# Designing a minibinder against ferrous iron transport protein A

The target is ferrous iron transport protein A from *Anaerolinea*.

Target sequence: MFPGKRALIAGIGDLPDEQTHRLQAYGILPGRLVRVLSKRPMVIVQVEQTELALEESVARQIFIAQENNLI

Starting binder sequence: SLLFDSLSPEAKKVVEEILAVFREIRKAGPEERSDKLKREEIEVIIEILENIREKFGDDAFLILLKEAIPVFEKILNQ

Modelled complex:
Amino acid sequence: MFPGKRALIAGIGDLPDEQTHRLQAYGILPGRLVRVLSKRPMVIVQVEQTELALEESVARQIFIAQENNLI
Amino acid sequence: SLLFDSLSPEAKKVVEEILAVFREIRKAGPEERSDKLKREEIEVIIEILENIREKFGDDAFLILLKEAIPVFEKILNQ
Repeated sequence: MFPGKRALIAGIGDLPDEQTHRLQAYGILPGRLVRVLSKRPMVIVQVEQTELALEESVARQIFIAQENNLI
Repeated sequence: SLLFDSLSPEAKKVVEEILAVFREIRKAGPEERSDKLKREEIEVIIEILENIREKFGDDAFLILLKEAIPVFEKILNQ
């Protein structure tokens, strides 16, 4: 996926329940838009009006519609 | 549906995945969203439909378009 391109979230893959719920609370939910703002030093994503810093392993578990992974 | 059954296995898998996302959008409770965000969400869904039409043809596109209409209504009415 190209940096800055908007994508439609399909779901969250294999993460501990606590991490999954935390992402969901920030709006990482099916049908929400996400975009990658930066990949280094951490993966920075924008969901609505919130920017989140994610470990690469966490960001890889965000799946987008029609594509495989966010990163 | 008869149209869905006619799709290739690859097209069926992708269409089913997108329909599952549509179901989750419709199932979700209402949430207030800006007009700009609503428009962006609809635009991305339209882009997905266009990509499906290009890759898998009109049948896959029409199946998804039919189910996208109530999704657009949900988004616009939040």

All structures and effects on binding described here are computed predictions, untested by experiment.

## Step 1: F4Y and A28R

With F4Y and A28R, predicted affinity increases, and this design becomes the running best. Binder position 4, in helix 1, has no lasting target contact before or after. Loop residue Arg28 approaches the similarly charged target Arg32, which hardly explains a gain. The benefit may be indirect, since binder Val44 now also rests against target Ala7 and Leu8.

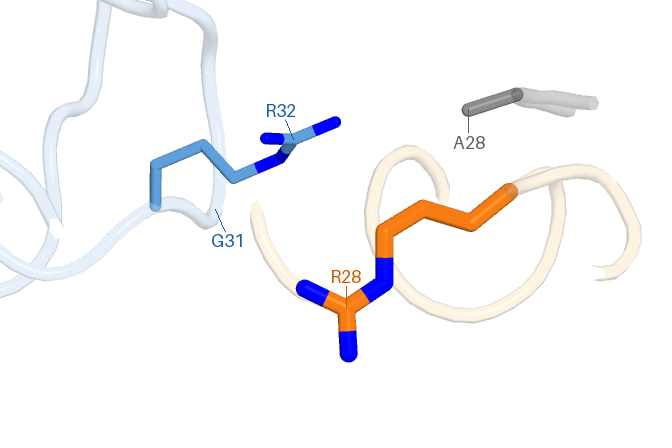
A28R beside target Gly31 and Arg32, with the old side chain gray, the new one orange and target residues blue. The close-ups each come from a single predicted structure, whose polar contacts are dashed; the text follows the consensus of the predictions, so the two can differ.

## Step 2: L3E and E17T

L3E and E17T together are predicted to be beneficial, and both join the running best. Binder position 3 stays off the interface. In helix 2, Glu17 hydrogen-bonds to the backbone of target Gln66, whereas Thr17 only grazes target Ala10. Binder Glu40 leaves target Arg6 for Leu33 and a salt bridge with Arg35, which may outweigh the packing lost at binder Glu41 and Ile48.

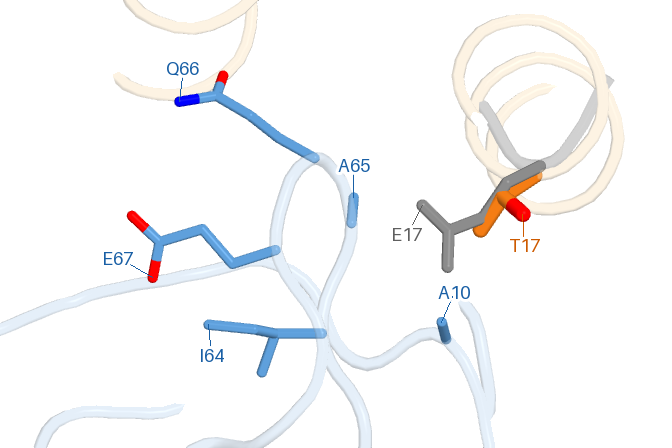
E17T near target Ala10 and Ile64 through Glu67.

## Step 3: A20G and E24A

A20G and E24A leave predicted binding essentially unchanged, so the running best stands. In binder helix 2, position 20 engages the target in neither form. Ala24 meets target Pro30 as Glu24 does, suggesting that this contact needs no carboxylate.

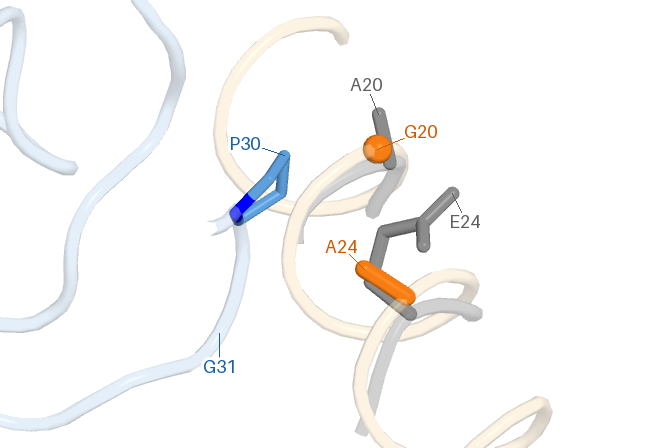
E24A and A20G with target Pro30 and Gly31.

## Step 4: L37E and I69E

The pair L37E and I69E is predicted to be deleterious and is dropped. Leu37, in binder helix 3, lies against target Leu33 and Glu48. Glutamate gives up that packing and brings a negative charge near target Glu48, a plausible penalty. Binder position 69, in helix 4, remains outside the interface.

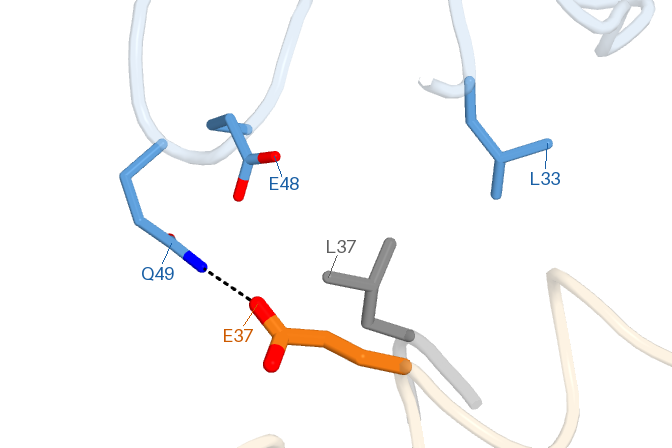
L37E with target Leu33, Glu48 and Gln49.

## Step 5: E41I and Q78N

E41I and Q78N are predicted to be neutral and are not kept. Binder position 41, in helix 3, trades a glancing contact with target Leu33 for an equally faint one with Leu8. The binder's last residue has no stable partner either way.

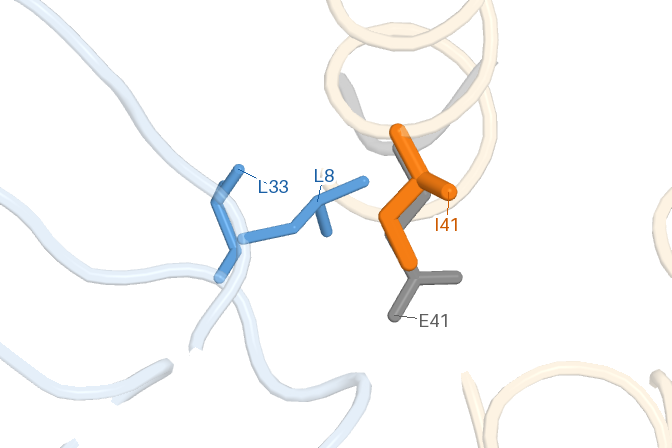
E41I with target Leu8 and Leu33.

## Step 6: E43R and E47L

After E43R and E47L, predicted binding is far weaker, and both changes are discarded. In the running best, Glu43 and Glu47 of helix 3 each form a salt bridge with target Arg6. The variant cannot be placed reliably on the target, so its contacts are unknown. Removing these acids while adding a positive charge probably spoils the match to that arginine.

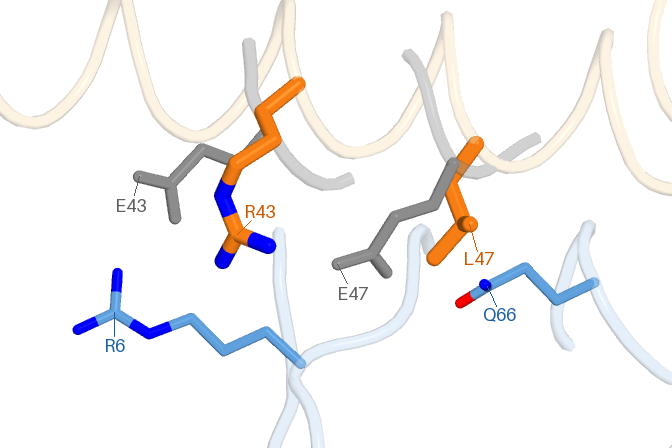
E43R and E47L with target Arg6 and Gln66.

## Step 7: L37M and E43N

Combining L37M with E43N reduces predicted binding, and neither is retained. Binder Met37 only skims target Leu33 and Glu48, where leucine sits snugly, and the uncharged Asn43 loses the bridge to target Arg6. Binder Glu40 switches to that arginine, abandoning target Leu33 and Arg35. Either change could be responsible.

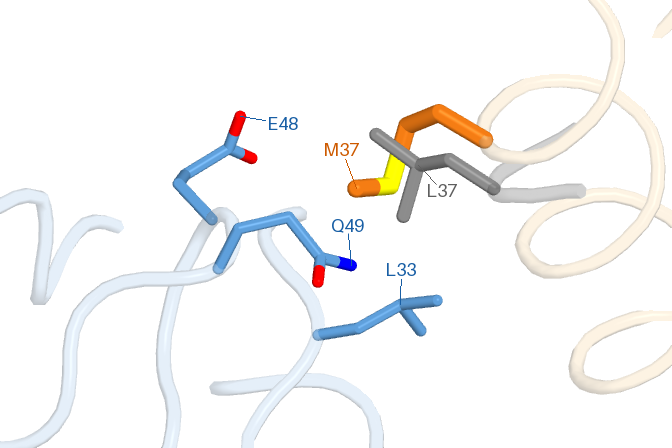
L37M with target Leu33, Glu48 and Gln49.

## Step 8: E24W and R28E

With E24W and R28E, predicted affinity decreases sharply, and the running best holds. Binder Trp24 keeps the contact with target Pro30, while Glu28 forms no lasting pair with target Arg32 despite their opposite charges. Binder Arg33 loses its bridge to target Glu48, and binder Leu37 leaves target Leu33. The bulky ring or the reversed charge may displace this region, though the contacts do not fully explain so large a loss.

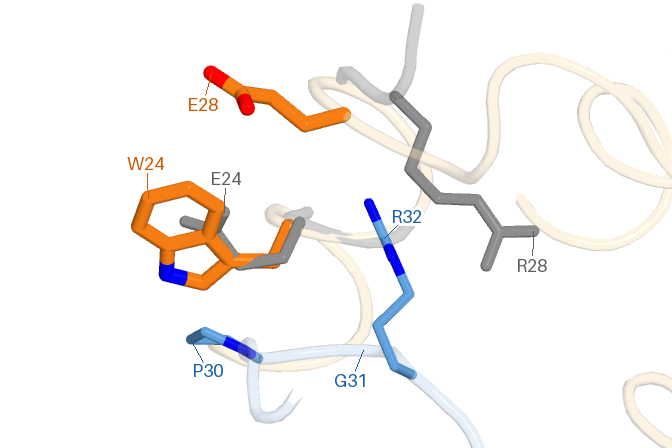
E24W and R28E with target Pro30, Gly31 and Arg32.

## Step 9: T17Y and N51M

T17Y and N51M are predicted to be tolerated, without a gain, and are not carried forward. Binder Tyr17 reaches further than threonine, contacting target Ala10, Ile64 and Ala65 and hydrogen-bonding to the target backbone at Ile64 and Glu67. Met51, in binder helix 3, preserves the contact with target Gln66. A larger modelled interface thus need not raise predicted affinity.

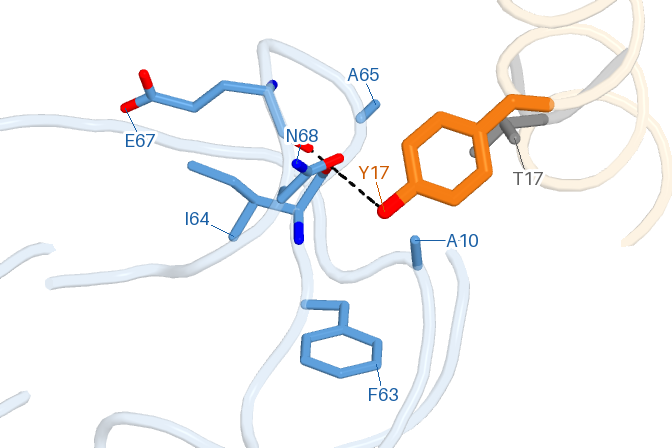
T17Y with target Ala10, Ile64, Ala65 and Glu67.

## Step 10: R33E and E41Q

R33E with E41Q is predicted to be damaging and is set aside. Arg33, in a binder loop, forms a salt bridge with target Glu48, and glutamate replaces that attraction with possible repulsion. Binder position 41 still just brushes target Leu33, while binder Leu37 and Asn51 lose packing. The cost cannot be assigned to the charge reversal alone.

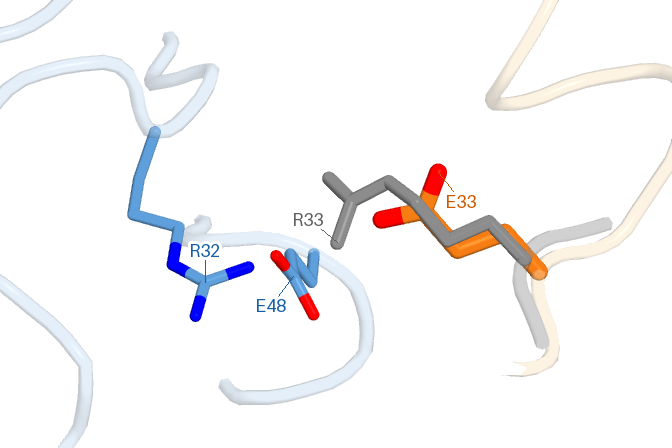
R33E with target Arg32 and Glu48.

## Step 11: E40L and E43W

When E40L and E43W are introduced, predicted binding is weaker, so neither stays. Binder Leu40 leans on target Arg6 but cannot reproduce glutamate's bridge to target Arg35. Binder Trp43 loses the bridge to target Arg6, and binder Glu47 turns from it to target Lys5. Hydrophobic side chains appear to be poor substitutes opposite this basic patch.

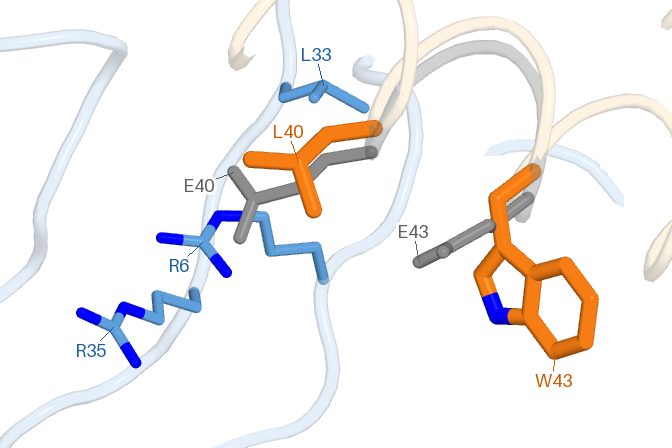
E40L and E43W with target Arg6, Leu33 and Arg35.

## Step 12: R33F and L37E

R33F and L37E decrease predicted affinity and are rejected. Binder Phe33 loses arginine's bridge to target Glu48 and finds no other partner. Binder Glu37 still meets target Leu33 but no longer Glu48. A new bridge from binder Glu32 to target Arg32 apparently fails to compensate.

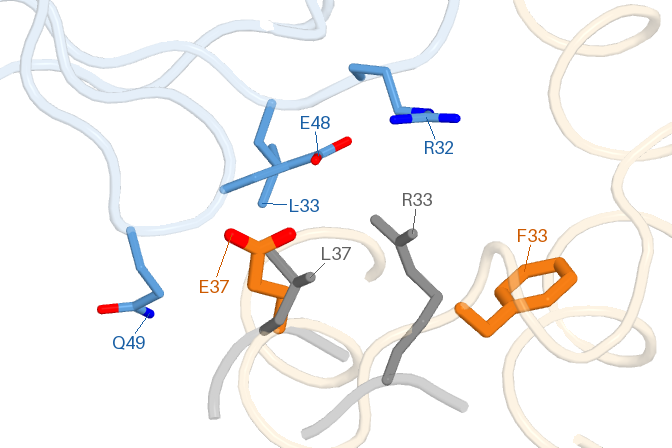
L37E and R33F with target Arg32, Leu33, Glu48 and Gln49.

## Step 13: E24A and E31R

For E24A and E31R, predicted binding is about the same, leaving the running best in place. Binder Ala24 again contacts target Pro30. At binder loop position 31, a salt bridge with target Arg32 becomes a meeting of positive charges, but an acid near target Glu48 also disappears. These effects may cancel.

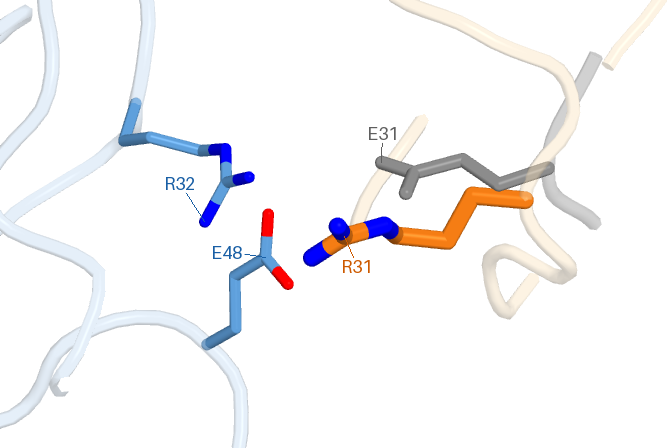
E31R with target Arg32 and Glu48.

## Step 14: R33M and N51D

R33M and N51D are predicted to be deleterious and are not adopted. Binder Asp51 hydrogen-bonds to target Gln66, which asparagine simply rests against. However, binder Met33 loses the bridge to target Glu48, and binder Leu37 lifts off target Leu33 and Glu48. The losses seem to dominate.

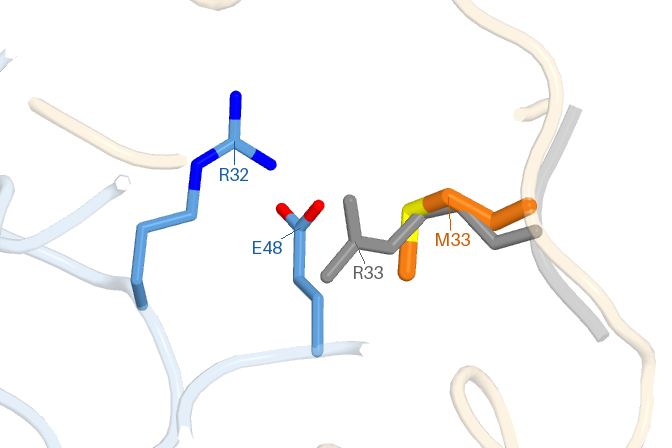
R33M with target Arg32 and Glu48.

## Step 15: T17E and R33E

With T17E and R33E, predicted binding is reduced, and the running best remains. The restored binder Glu17 loses threonine's light touch on target Ala10 without regaining its original hydrogen bond. Binder Glu33 again faces target Glu48 with a like charge in place of a salt bridge. Either change may contribute.

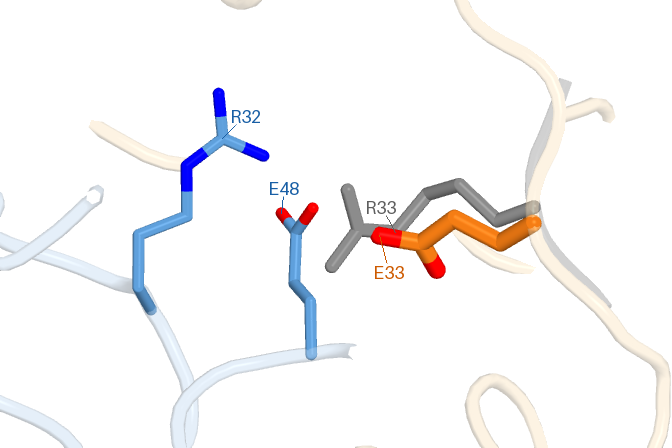
R33E beside target Arg32 and Glu48.

## Step 16: E24A and R33E

The combination of E24A and R33E is predicted to be neutral and is not kept. Binder Ala24 maintains contact with target Pro30. Binder Glu33 loses the bridge to target Glu48 but here lightly touches target Arg32, perhaps escaping repulsion. The bridge is therefore dispensable in this setting, as is the contact of binder Leu37 with target Glu48.

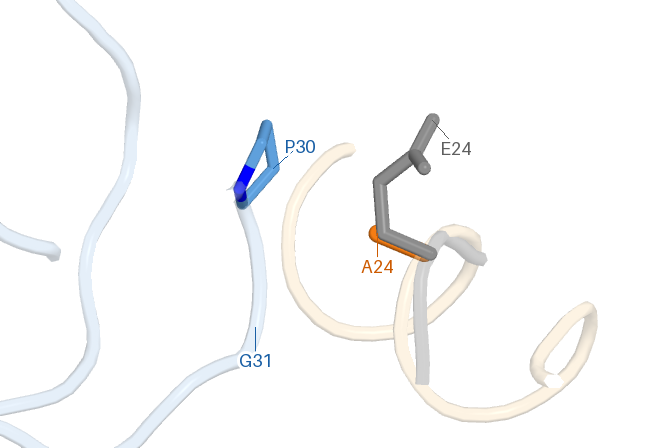
E24A with target Pro30 and Gly31.

## Step 17: L37M and V44G

L37M and V44G weaken predicted binding and are discarded. Val44, in binder helix 3, nestles among target Arg6, Ala7, Leu8 and Leu33, whereas glycine scarcely reaches Arg6 and Leu33 and may also loosen the helix. Binder Met37 retains only a faint contact with target Glu48, and binder Glu40 and Glu43 lose their salt bridges. Poorer packing at either changed position could explain the result.

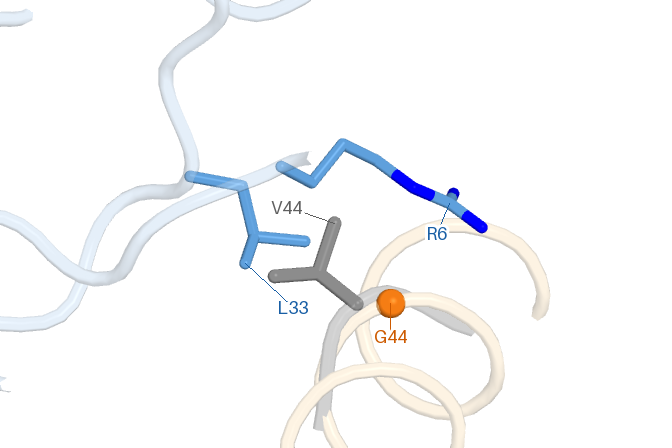
V44G with target Arg6 and Leu33, the old binder superimposed on the new pose.

## The resulting design

The overall best is the design from step 2, carrying L3E, F4Y, E17T and A28R. Its predicted binding is far stronger than that of the start, and its interface is modelled with confidence. The changes arrive in pairs, so none earns individual credit.

Final binder sequence: SLEYDSLSPEAKKVVETILAVFREIRKRGPEERSDKLKREEIEVIIEILENIREKFGDDAFLILLKEAIPVFEKILNQ

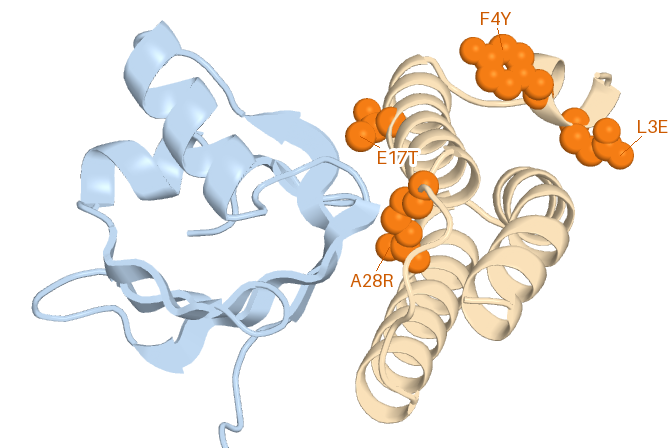
The final complex, with the target pale blue, the binder pale orange and side chains that differ from the start as orange spheres.

## What this target wants from a binder

The predictions favor a helix 3 that combines acidic and aliphatic side chains. Binder Glu43 and Glu47 pair with target Arg6, and binder Glu40 with target Arg35. Binder Leu37, Val44 and Ile45, joined by Val21 from helix 2, cover the hydrophobic strand surface around target Leu8 and Leu33. Of these, binder Val21 and Ile45 are never varied, so their importance is inferred from contacts alone.

The edges are more permissive. Arginine is the safest choice at binder position 33, opposite target Glu48, although it is not always required. Alanine suffices at binder position 24, and threonine or tyrosine is accommodated at 17.

Within the limits of paired changes, the predictions favor keeping the acids at binder positions 40, 43 and 47 and avoiding glutamate or methionine at 37, glycine at 44, and tryptophan at 24 combined with glutamate at 28.